# Side-chain replacements in a minibinder for Synechocystis ssr2439

The target is ssr2439, an uncharacterized protein from Synechocystis sp.: MQAQTFSHLHSQSSQRTTEVTLYLTIPESYRQEPIVTQLVSRYQLQVNILAATLGTNGGQGQFKLTLIGHAQAINNALAYLEQLQVTIVLDQESDGW

The starting design is a 63-residue minibinder: MIKRYKWRIKFRDKKTGKIVEEVSPEAFKNLTKAFENAEYYIEYKETKGFEKIVVTLFMVLEN

Computed backbone of the complex, before any changes:
Amino acid sequence: MQAQTFSHLHSQSSQRTTEVTLYLTIPESYRQEPIVTQLVSRYQLQVNILAATLGTNGGQGQFKLTLIGHAQAINNALAYLEQLQVTIVLDQESDGW
Amino acid sequence: MIKRYKWRIKFRDKKTGKIVEEVSPEAFKNLTKAFENAEYYIEYKETKGFEKIVVTLFMVLEN
């Protein structure tokens, strides 16, 4: 009896595409984990790289990424990012980028 | 120090065109919790005539 709900004909707002922007610090030579590719292929997200800067200390880079997709897919990707060695950057002046 | 996460959202007031920026009043233990809270708040603001422009998640360190 599945029918139900899906429901019930009216679920448009909760299924729409959404987005979130993050700043990440990723080692430049981190080649064994292609993070952007994994976000796209594993989680079915679109990823925009809005900015990237070379690291000042040995090749780490800071990346400004926007993840675009369904909210659950974004949630799953955020859990993945949280488990990695990458760092979500502390609050930055967004206007200056 | 303890890692926490917050959201920052820019909204546009659809009636006036003004842009306002809000930061979550709380910090969350997980990125996923911050994101979920942000999505709830966006839905609430939309009922008040705002539209989201950008959502950012960021980390804070708390003692």

The site combines a target helix carrying Asn75, Leu78 and Glu82 with strands around Val20 and Ile88 and the loop that follows. The binder meets it mainly with its helix and third strand. All structures and binding effects here come from computation, not measurement. Each variant is made from the best design so far, and replaced residues always belong to the binder.

1. Met59 to Gln changes a third-strand residue that rests on target Ile88 and Leu90 and shares a backbone hydrogen bond with Asp91. The bottom line is that predicted binding is unaffected. Gln59 loses that packing and bonds to the backbone of target Val89, while new contacts with target Trp97 may compensate. Met59 stays.

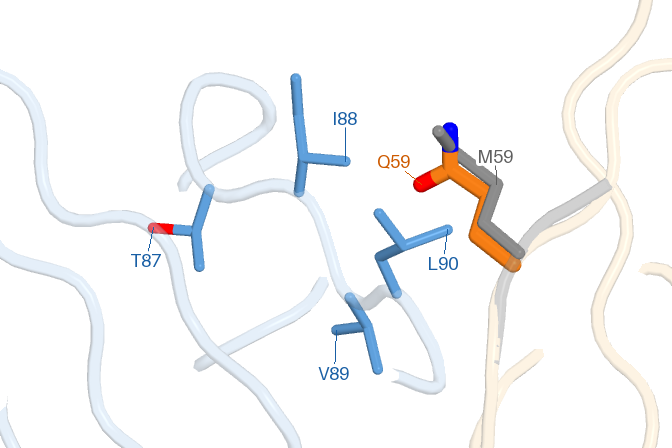
Met59 to Gln, with the old side chain in gray, the new one in orange, and target Thr87, Ile88, Val89 and Leu90 in blue. Only one of the repeated predictions is pictured each time, with dashes for its possible hydrogen bonds; the text goes by what most predictions agree on, which may be fewer bonds.

2. Glu39 to Ile, Tyr40 to Asp and Val55 to Leu come together. In the helix, Glu39 hydrogen-bonds to target Thr18 and Tyr40 has no steady partner; in the third strand, Val55 touches target Val20 and pairs with the Thr21 backbone. According to the structural model, the trio increases binding. Leu55 keeps both contacts, Ile39 and Asp40 only graze the target, and binder Glu43 gains a hydrogen bond to target Ser13. Leucine may fill the space by Val20 better, but no replacement can be credited alone. All three are carried forward.

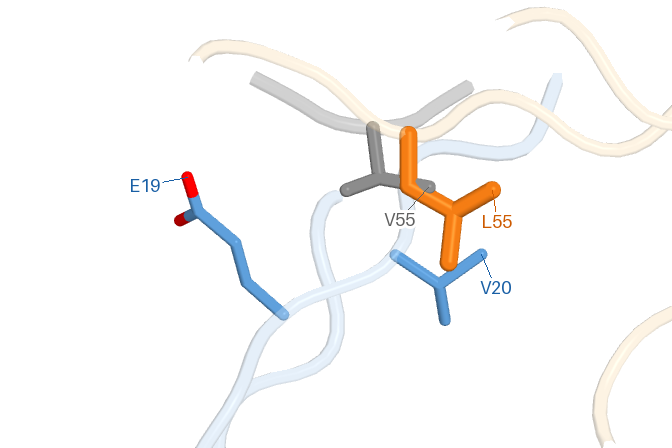
Val55 to Leu beside target Glu19 and Val20.

3. Asn30 to Thr alters a loop residue that hydrogen-bonds to target Glu82. With this replacement, the binder is predicted to bind about as strongly as before. Thr30 hardly reaches Glu82, suggesting that the bond contributes little. Asn30 stays.

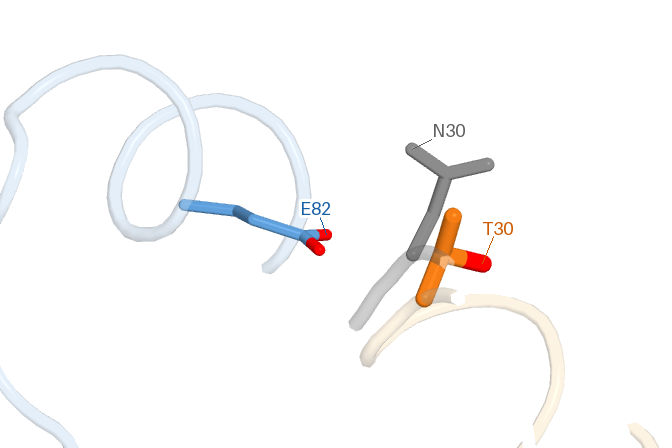
Asn30 to Thr near target Glu82.

4. Glu36 to Leu and Glu43 to Trp remove two helix charges. Glu36 hydrogen-bonds to target Asn75, while Glu43 bonds to target Ser13 and forms a salt bridge with Arg16. In the prediction, this variant probably performs worse than the best design so far. Both new side chains still lie against those partners, but packing may not repay the lost polar bonds. Neither is kept.

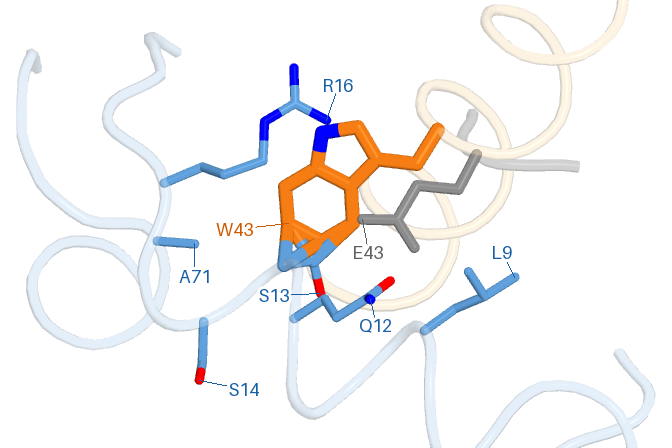
Glu43 to Trp among target Gln12, Ser13 and Arg16.

5. Met59 to Gln returns in a design where the methionine touches target Thr87 and Ile88 and pairs with the Ile88 backbone. The computed bottom line is no real change in binding. Gln59 keeps the pairing and adds a hydrogen bond to the same backbone, perhaps offsetting reduced packing. Met59 stays.

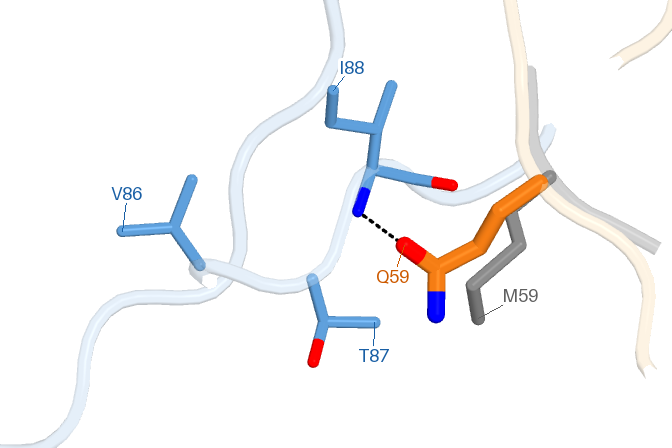
Met59 to Gln alongside target Val86, Thr87 and Ile88.

6. Thr56 to Glu lengthens a third-strand side chain that only brushes target Thr21. According to the model, this increases binding. Glu56 settles against Thr21, while binder Arg8 and Phe58 gain contacts with target Leu90 and Val89, respectively. No new salt bridge appears, so reach may matter more than charge. Glu56 is carried forward.

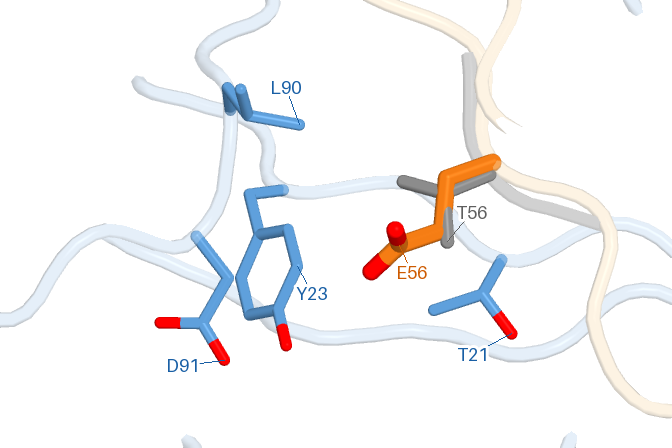
Thr56 to Glu with target Thr21, Tyr23, Leu90 and Asp91.

7. Asn30 to Thr is tried with Glu56 in place, again replacing a hydrogen-bond partner of target Glu82. Bearing it, the binder is expected to bind with essentially unchanged strength. Thr30 makes only glancing contact and binder Leu31 stops resting on Glu82, so this patch seems tolerant. The variant is set aside.

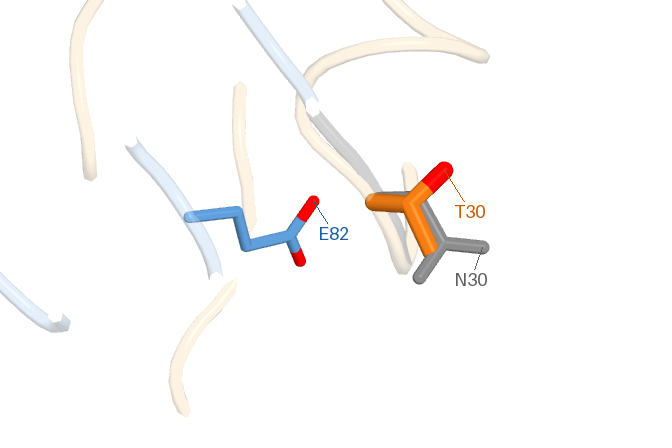
Asn30 to Thr next to target Glu82.

8. Asn30 to Ser, Glu43 to Asp and Lys52 to Thr shorten three side chains. Asn30 bonds to target Glu82, Glu43 touches target Ser13 and pairs with Arg16, and third-strand Lys52 skims target Thr18 and Glu19. The variant is predicted to perform worse than the best design so far and is dropped. Ser30 loses the hydrogen bond, Asp43 keeps the salt bridge, and Thr52 meets target Phe6. The binder's helix loses some packing against target Asn75 and Leu78, a possible cause that cannot be traced to one replacement.

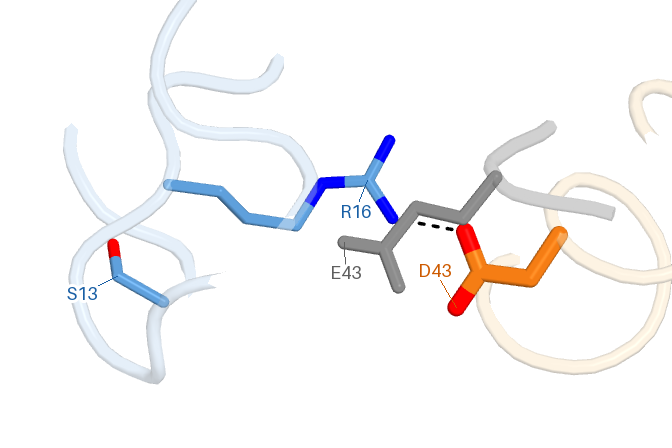
Glu43 to Asp near target Ser13 and Arg16.

9. Glu36 to Gln neutralizes a helix residue that touches and hydrogen-bonds to target Asn75. The bottom line is unaffected binding in the model. Gln36 preserves the hydrogen bond, suggesting that this neutral partner does not require a charge opposite it. Glu36 stays.

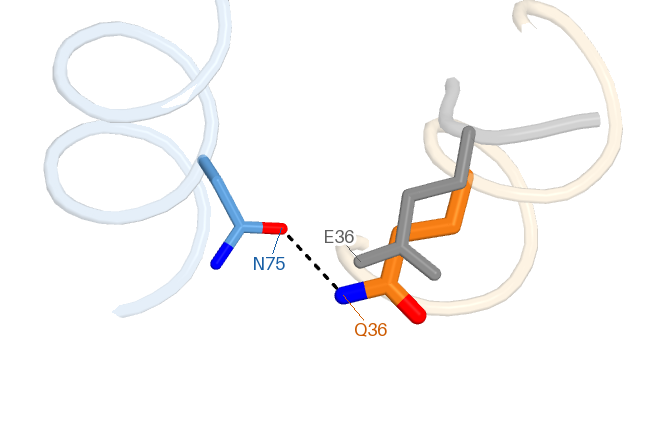
Glu36 to Gln facing target Asn75.

10. Lys3 to Pro accompanies Thr32 to Val. Lys3, in the first strand, grazes target Gln85, while Thr32, in the helix, nestles against target Asn75, Leu78 and Ala79. The model has the pair decreasing binding sharply, and it is dropped. Pro3 has no steady contact, and Val32 loses Leu78. Proline may disturb the strand, or threonine's hydroxyl may matter; the two effects are not separated.

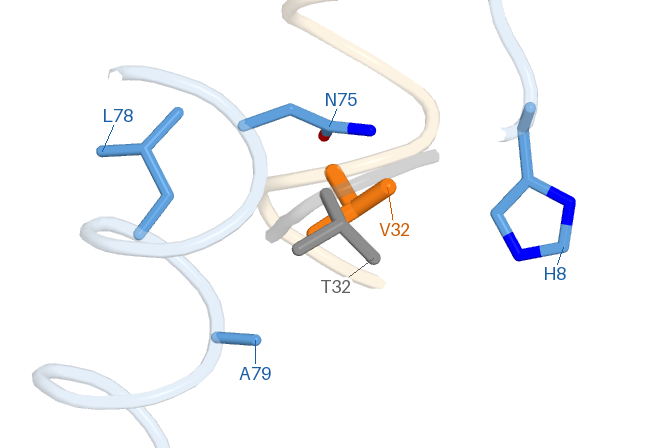
Thr32 to Val with target Asn75, Leu78 and Ala79.

11. Phe35 to Ile, Ile42 to Trp and Leu57 to Met reshape three hydrophobic residues. From the helix, Phe35 contacts target Val20, Ala71, Ile74, Asn75 and Leu78, and Ile42 brushes target Arg16. Third-strand Leu57 touches target Val20, Leu22 and Leu78 and pairs with the Thr21 backbone. So altered, the binder is predicted to bind far less strongly. No reliable bound arrangement emerges, so damage to the hydrophobic core is only an inference. None is kept.

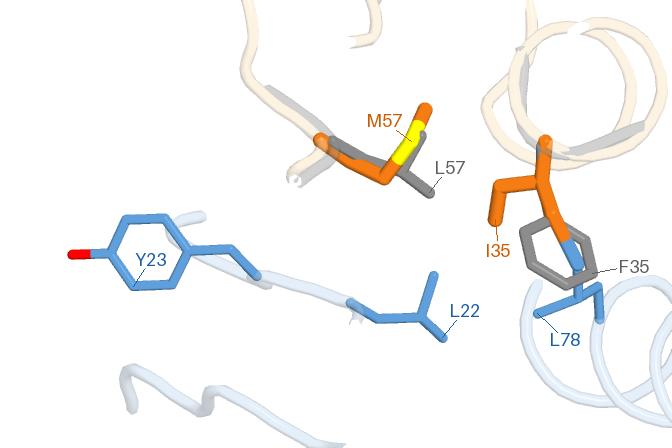
Phe35 to Ile and Leu57 to Met near target Leu22, Tyr23 and Leu78, with the old binder laid onto the new pose.

12. Phe35 to Ile now comes alone, removing the ring that lies against target Val20, Leu78 and their neighbors. This variant is predicted to perform far worse than the best design so far. Again the binder cannot be placed with confidence, so this replacement suffices to do the damage. A shorter, branched side chain probably cannot cover the same patch. Phe35 stays.

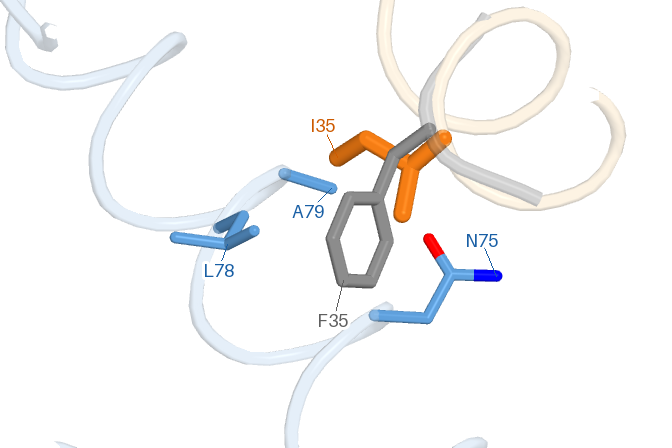
Phe35 to Ile near target Asn75, Leu78 and Ala79, with the old binder superimposed on the new pose.

13. Phe35 to Leu replaces the same ring, while Glu43 to Lys reverses the charge paired with target Arg16. The bottom line is far poorer predicted binding, with no trustworthy pose. Leucine may be too small, and lysine may repel Arg16, but their shares are unknown. Both are dropped.

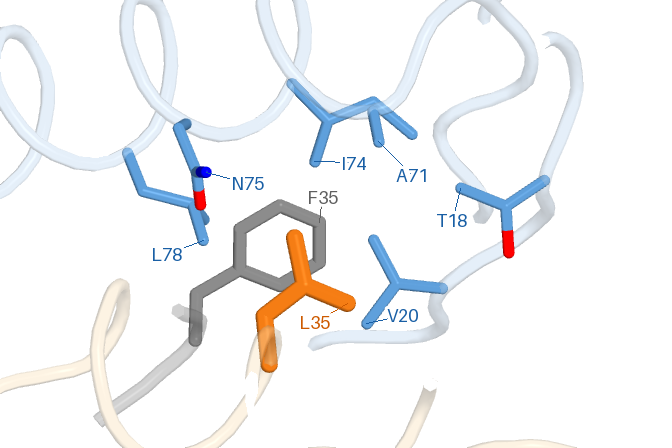
Phe35 to Leu among target Val20, Ala71, Ile74 and Leu78.

14. Asn30 to Thr, Lys52 to Phe and Glu56 to Thr affect, respectively, the bond to target Glu82, light contact with target Thr18 and Glu19, and packing against target Thr21. According to the model, they leave binding about the same. Thr30 leans on Glu82 and Phe52 on Glu19, possibly balancing the looser contact of Thr56. None is carried forward.

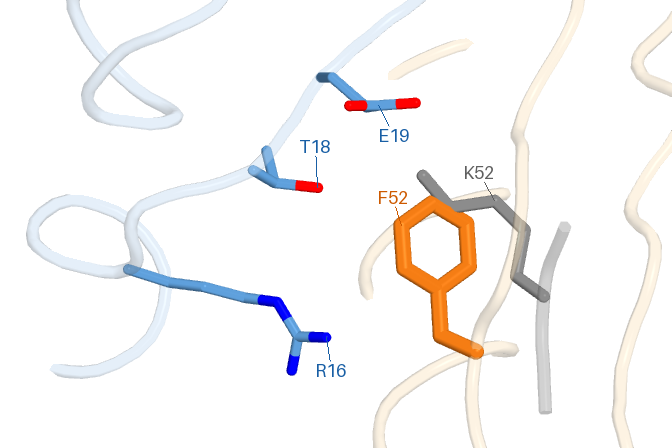
Lys52 to Phe beside target Arg16, Thr18 and Glu19.

15. Phe35 to Val and Leu57 to Val shrink two residues that share target Val20 and Leu78. Bearing both, the binder is expected to bind much more weakly. Its position on the target becomes uncertain, plausibly because two valines leave the core underfilled. Neither is kept.

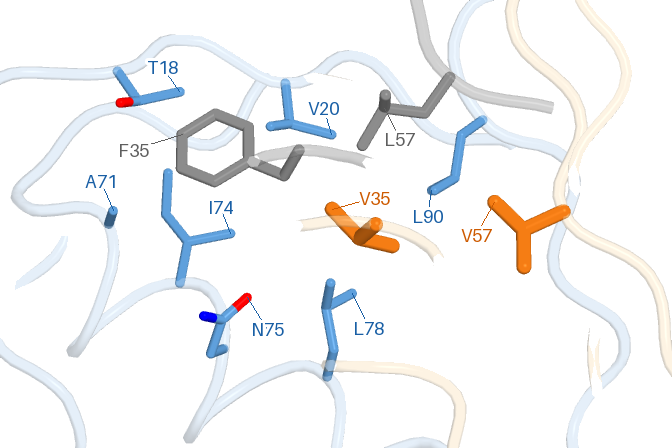
Phe35 to Val and Leu57 to Val with target Val20, Ile74 and Leu78.

16. Lys29 to Tyr, Thr32 to Asn and Met59 to Val span loop, helix and strand. Lys29 grazes target Glu82, Thr32 sits against target Asn75, Leu78 and Ala79, and Met59 meets target Thr87 and the Ile88 backbone. The variant performs far worse than the best design so far in the prediction, and is dropped. Tyr29 remains peripheral, Val59 shifts its backbone bond to target Asp91, and Asn32 hydrogen-bonds to Asn75 but leaves Leu78 and Ala79. Lost helix packing may contribute, as in variant 10.

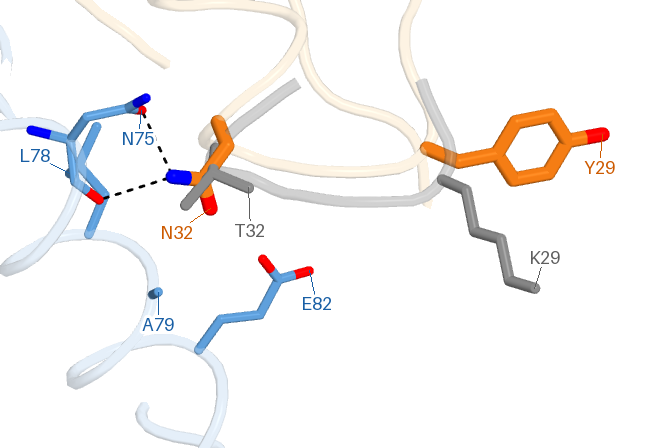
Thr32 to Asn and Lys29 to Tyr along target Asn75, Leu78, Ala79 and Glu82.

17. Glu21 to Arg joins Asn30 to Thr. Binder Glu21, in the second strand, has no steady target contact, and Asn30 bonds to target Glu82. The bottom line is slightly improved predicted binding. Binder Arg21, Arg8 and Lys10 gather on target Trp97, while Thr30 only skims Glu82. Since Thr30 alone made no difference in variant 7, Arg21 is the likelier contributor, perhaps because long, positive side chains suit an aromatic ring. Both are carried forward.

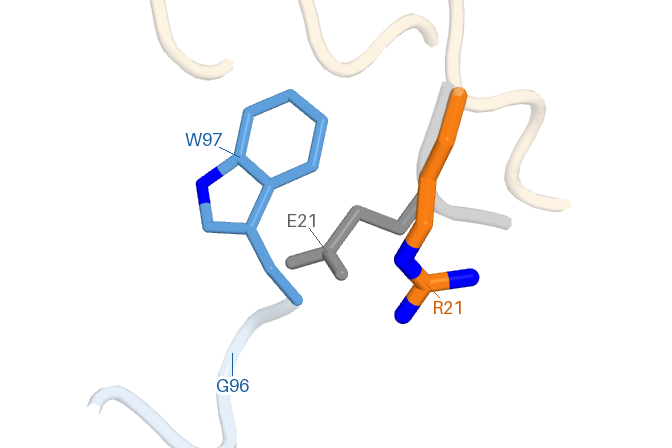
Glu21 to Arg near target Gly96 and Trp97.

18. Arg8 to Met, Asp40 to Gln and Glu56 to Thr are combined. First-strand Arg8 touches target Leu90 and Trp97, Asp40 brushes target His10, and Glu56 rests on target Thr21. According to the model, binding is essentially unaffected. Met8 keeps Leu90, Gln40 hydrogen-bonds to His10, and Thr56 bonds to the Thr21 backbone. The new bonds may offset the loss of the Trp97 contacts and of binder Leu57's backbone bond. None is kept.

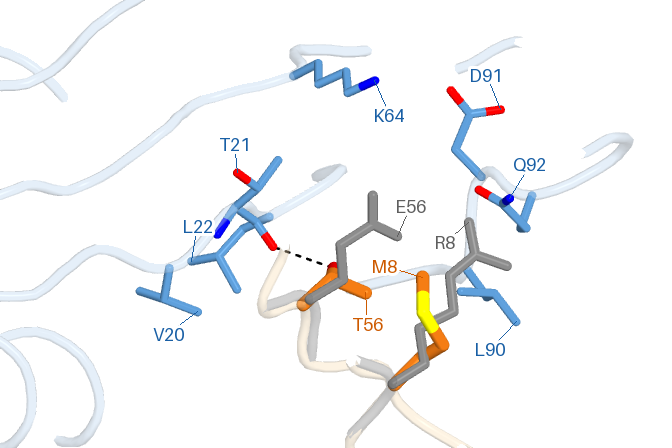
Glu56 to Thr and Arg8 to Met with target Thr21, Leu22, Leu90 and Asp91.

19. Leu57 to Trp enlarges the residue seated on target Val20, Leu22 and Leu78 and paired with Thr21. With this replacement, the binder is predicted to bind far less strongly. The pose shifts, and Trp57 retains only Leu22, losing the backbone bond as well. The ring is probably too bulky for this space. Leu57 stays.

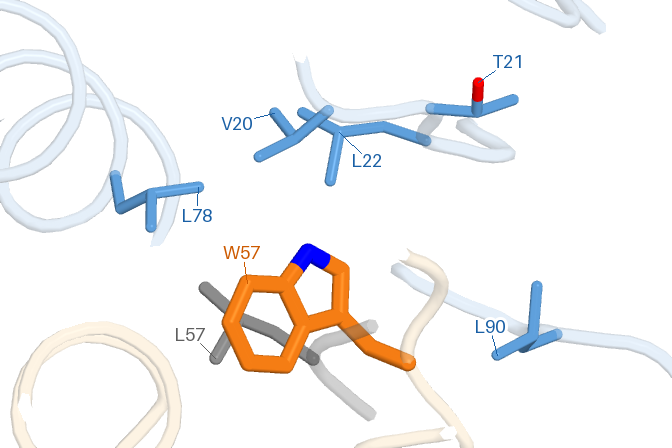
Leu57 to Trp among target Val20, Thr21, Leu22 and Leu78.

The best design overall is variant 17: MIKRYKWRIKFRDKKTGKIVREVSPEAFKTLTKAFENAIDYIEYKETKGFEKIVLELFMVLEN

It carries Glu21 to Arg, Asn30 to Thr, Glu39 to Ile, Tyr40 to Asp, Val55 to Leu and Thr56 to Glu. It is predicted to bind far better than the starting design, with a confidently modelled interface.

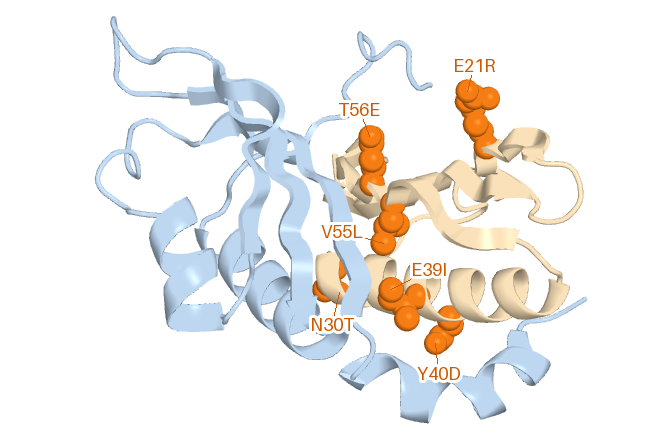
The final complex, with the target in pale blue, the binder in pale orange, and side chains that differ from the start as orange spheres.

For this target, the predictions favor a closely fitted hydrophobic core: binder Phe35 and Leu57 over target Val20 and Leu78, flanked by binder Leu31, Thr32 and Leu55. Binder positions 55 and 57 also pair with the target Thr21 backbone. Glutamate at 56 helps as a single replacement, although threonine is tolerated alongside other changes.

Around that core, they favor a hydrogen-bonding side chain at binder position 36 for target Asn75, probably an acidic one at 43 for target Arg16, and, more modestly, arginine at 21 for target Trp97. Binder position 30 accepts asparagine or threonine, and 59 methionine or glutamine. Changes to Thr32 deserve caution, though they were only tried in combination. Above all, the predictions argue against trading the Phe35 ring for a smaller aliphatic side chain or crowding position 57 with tryptophan.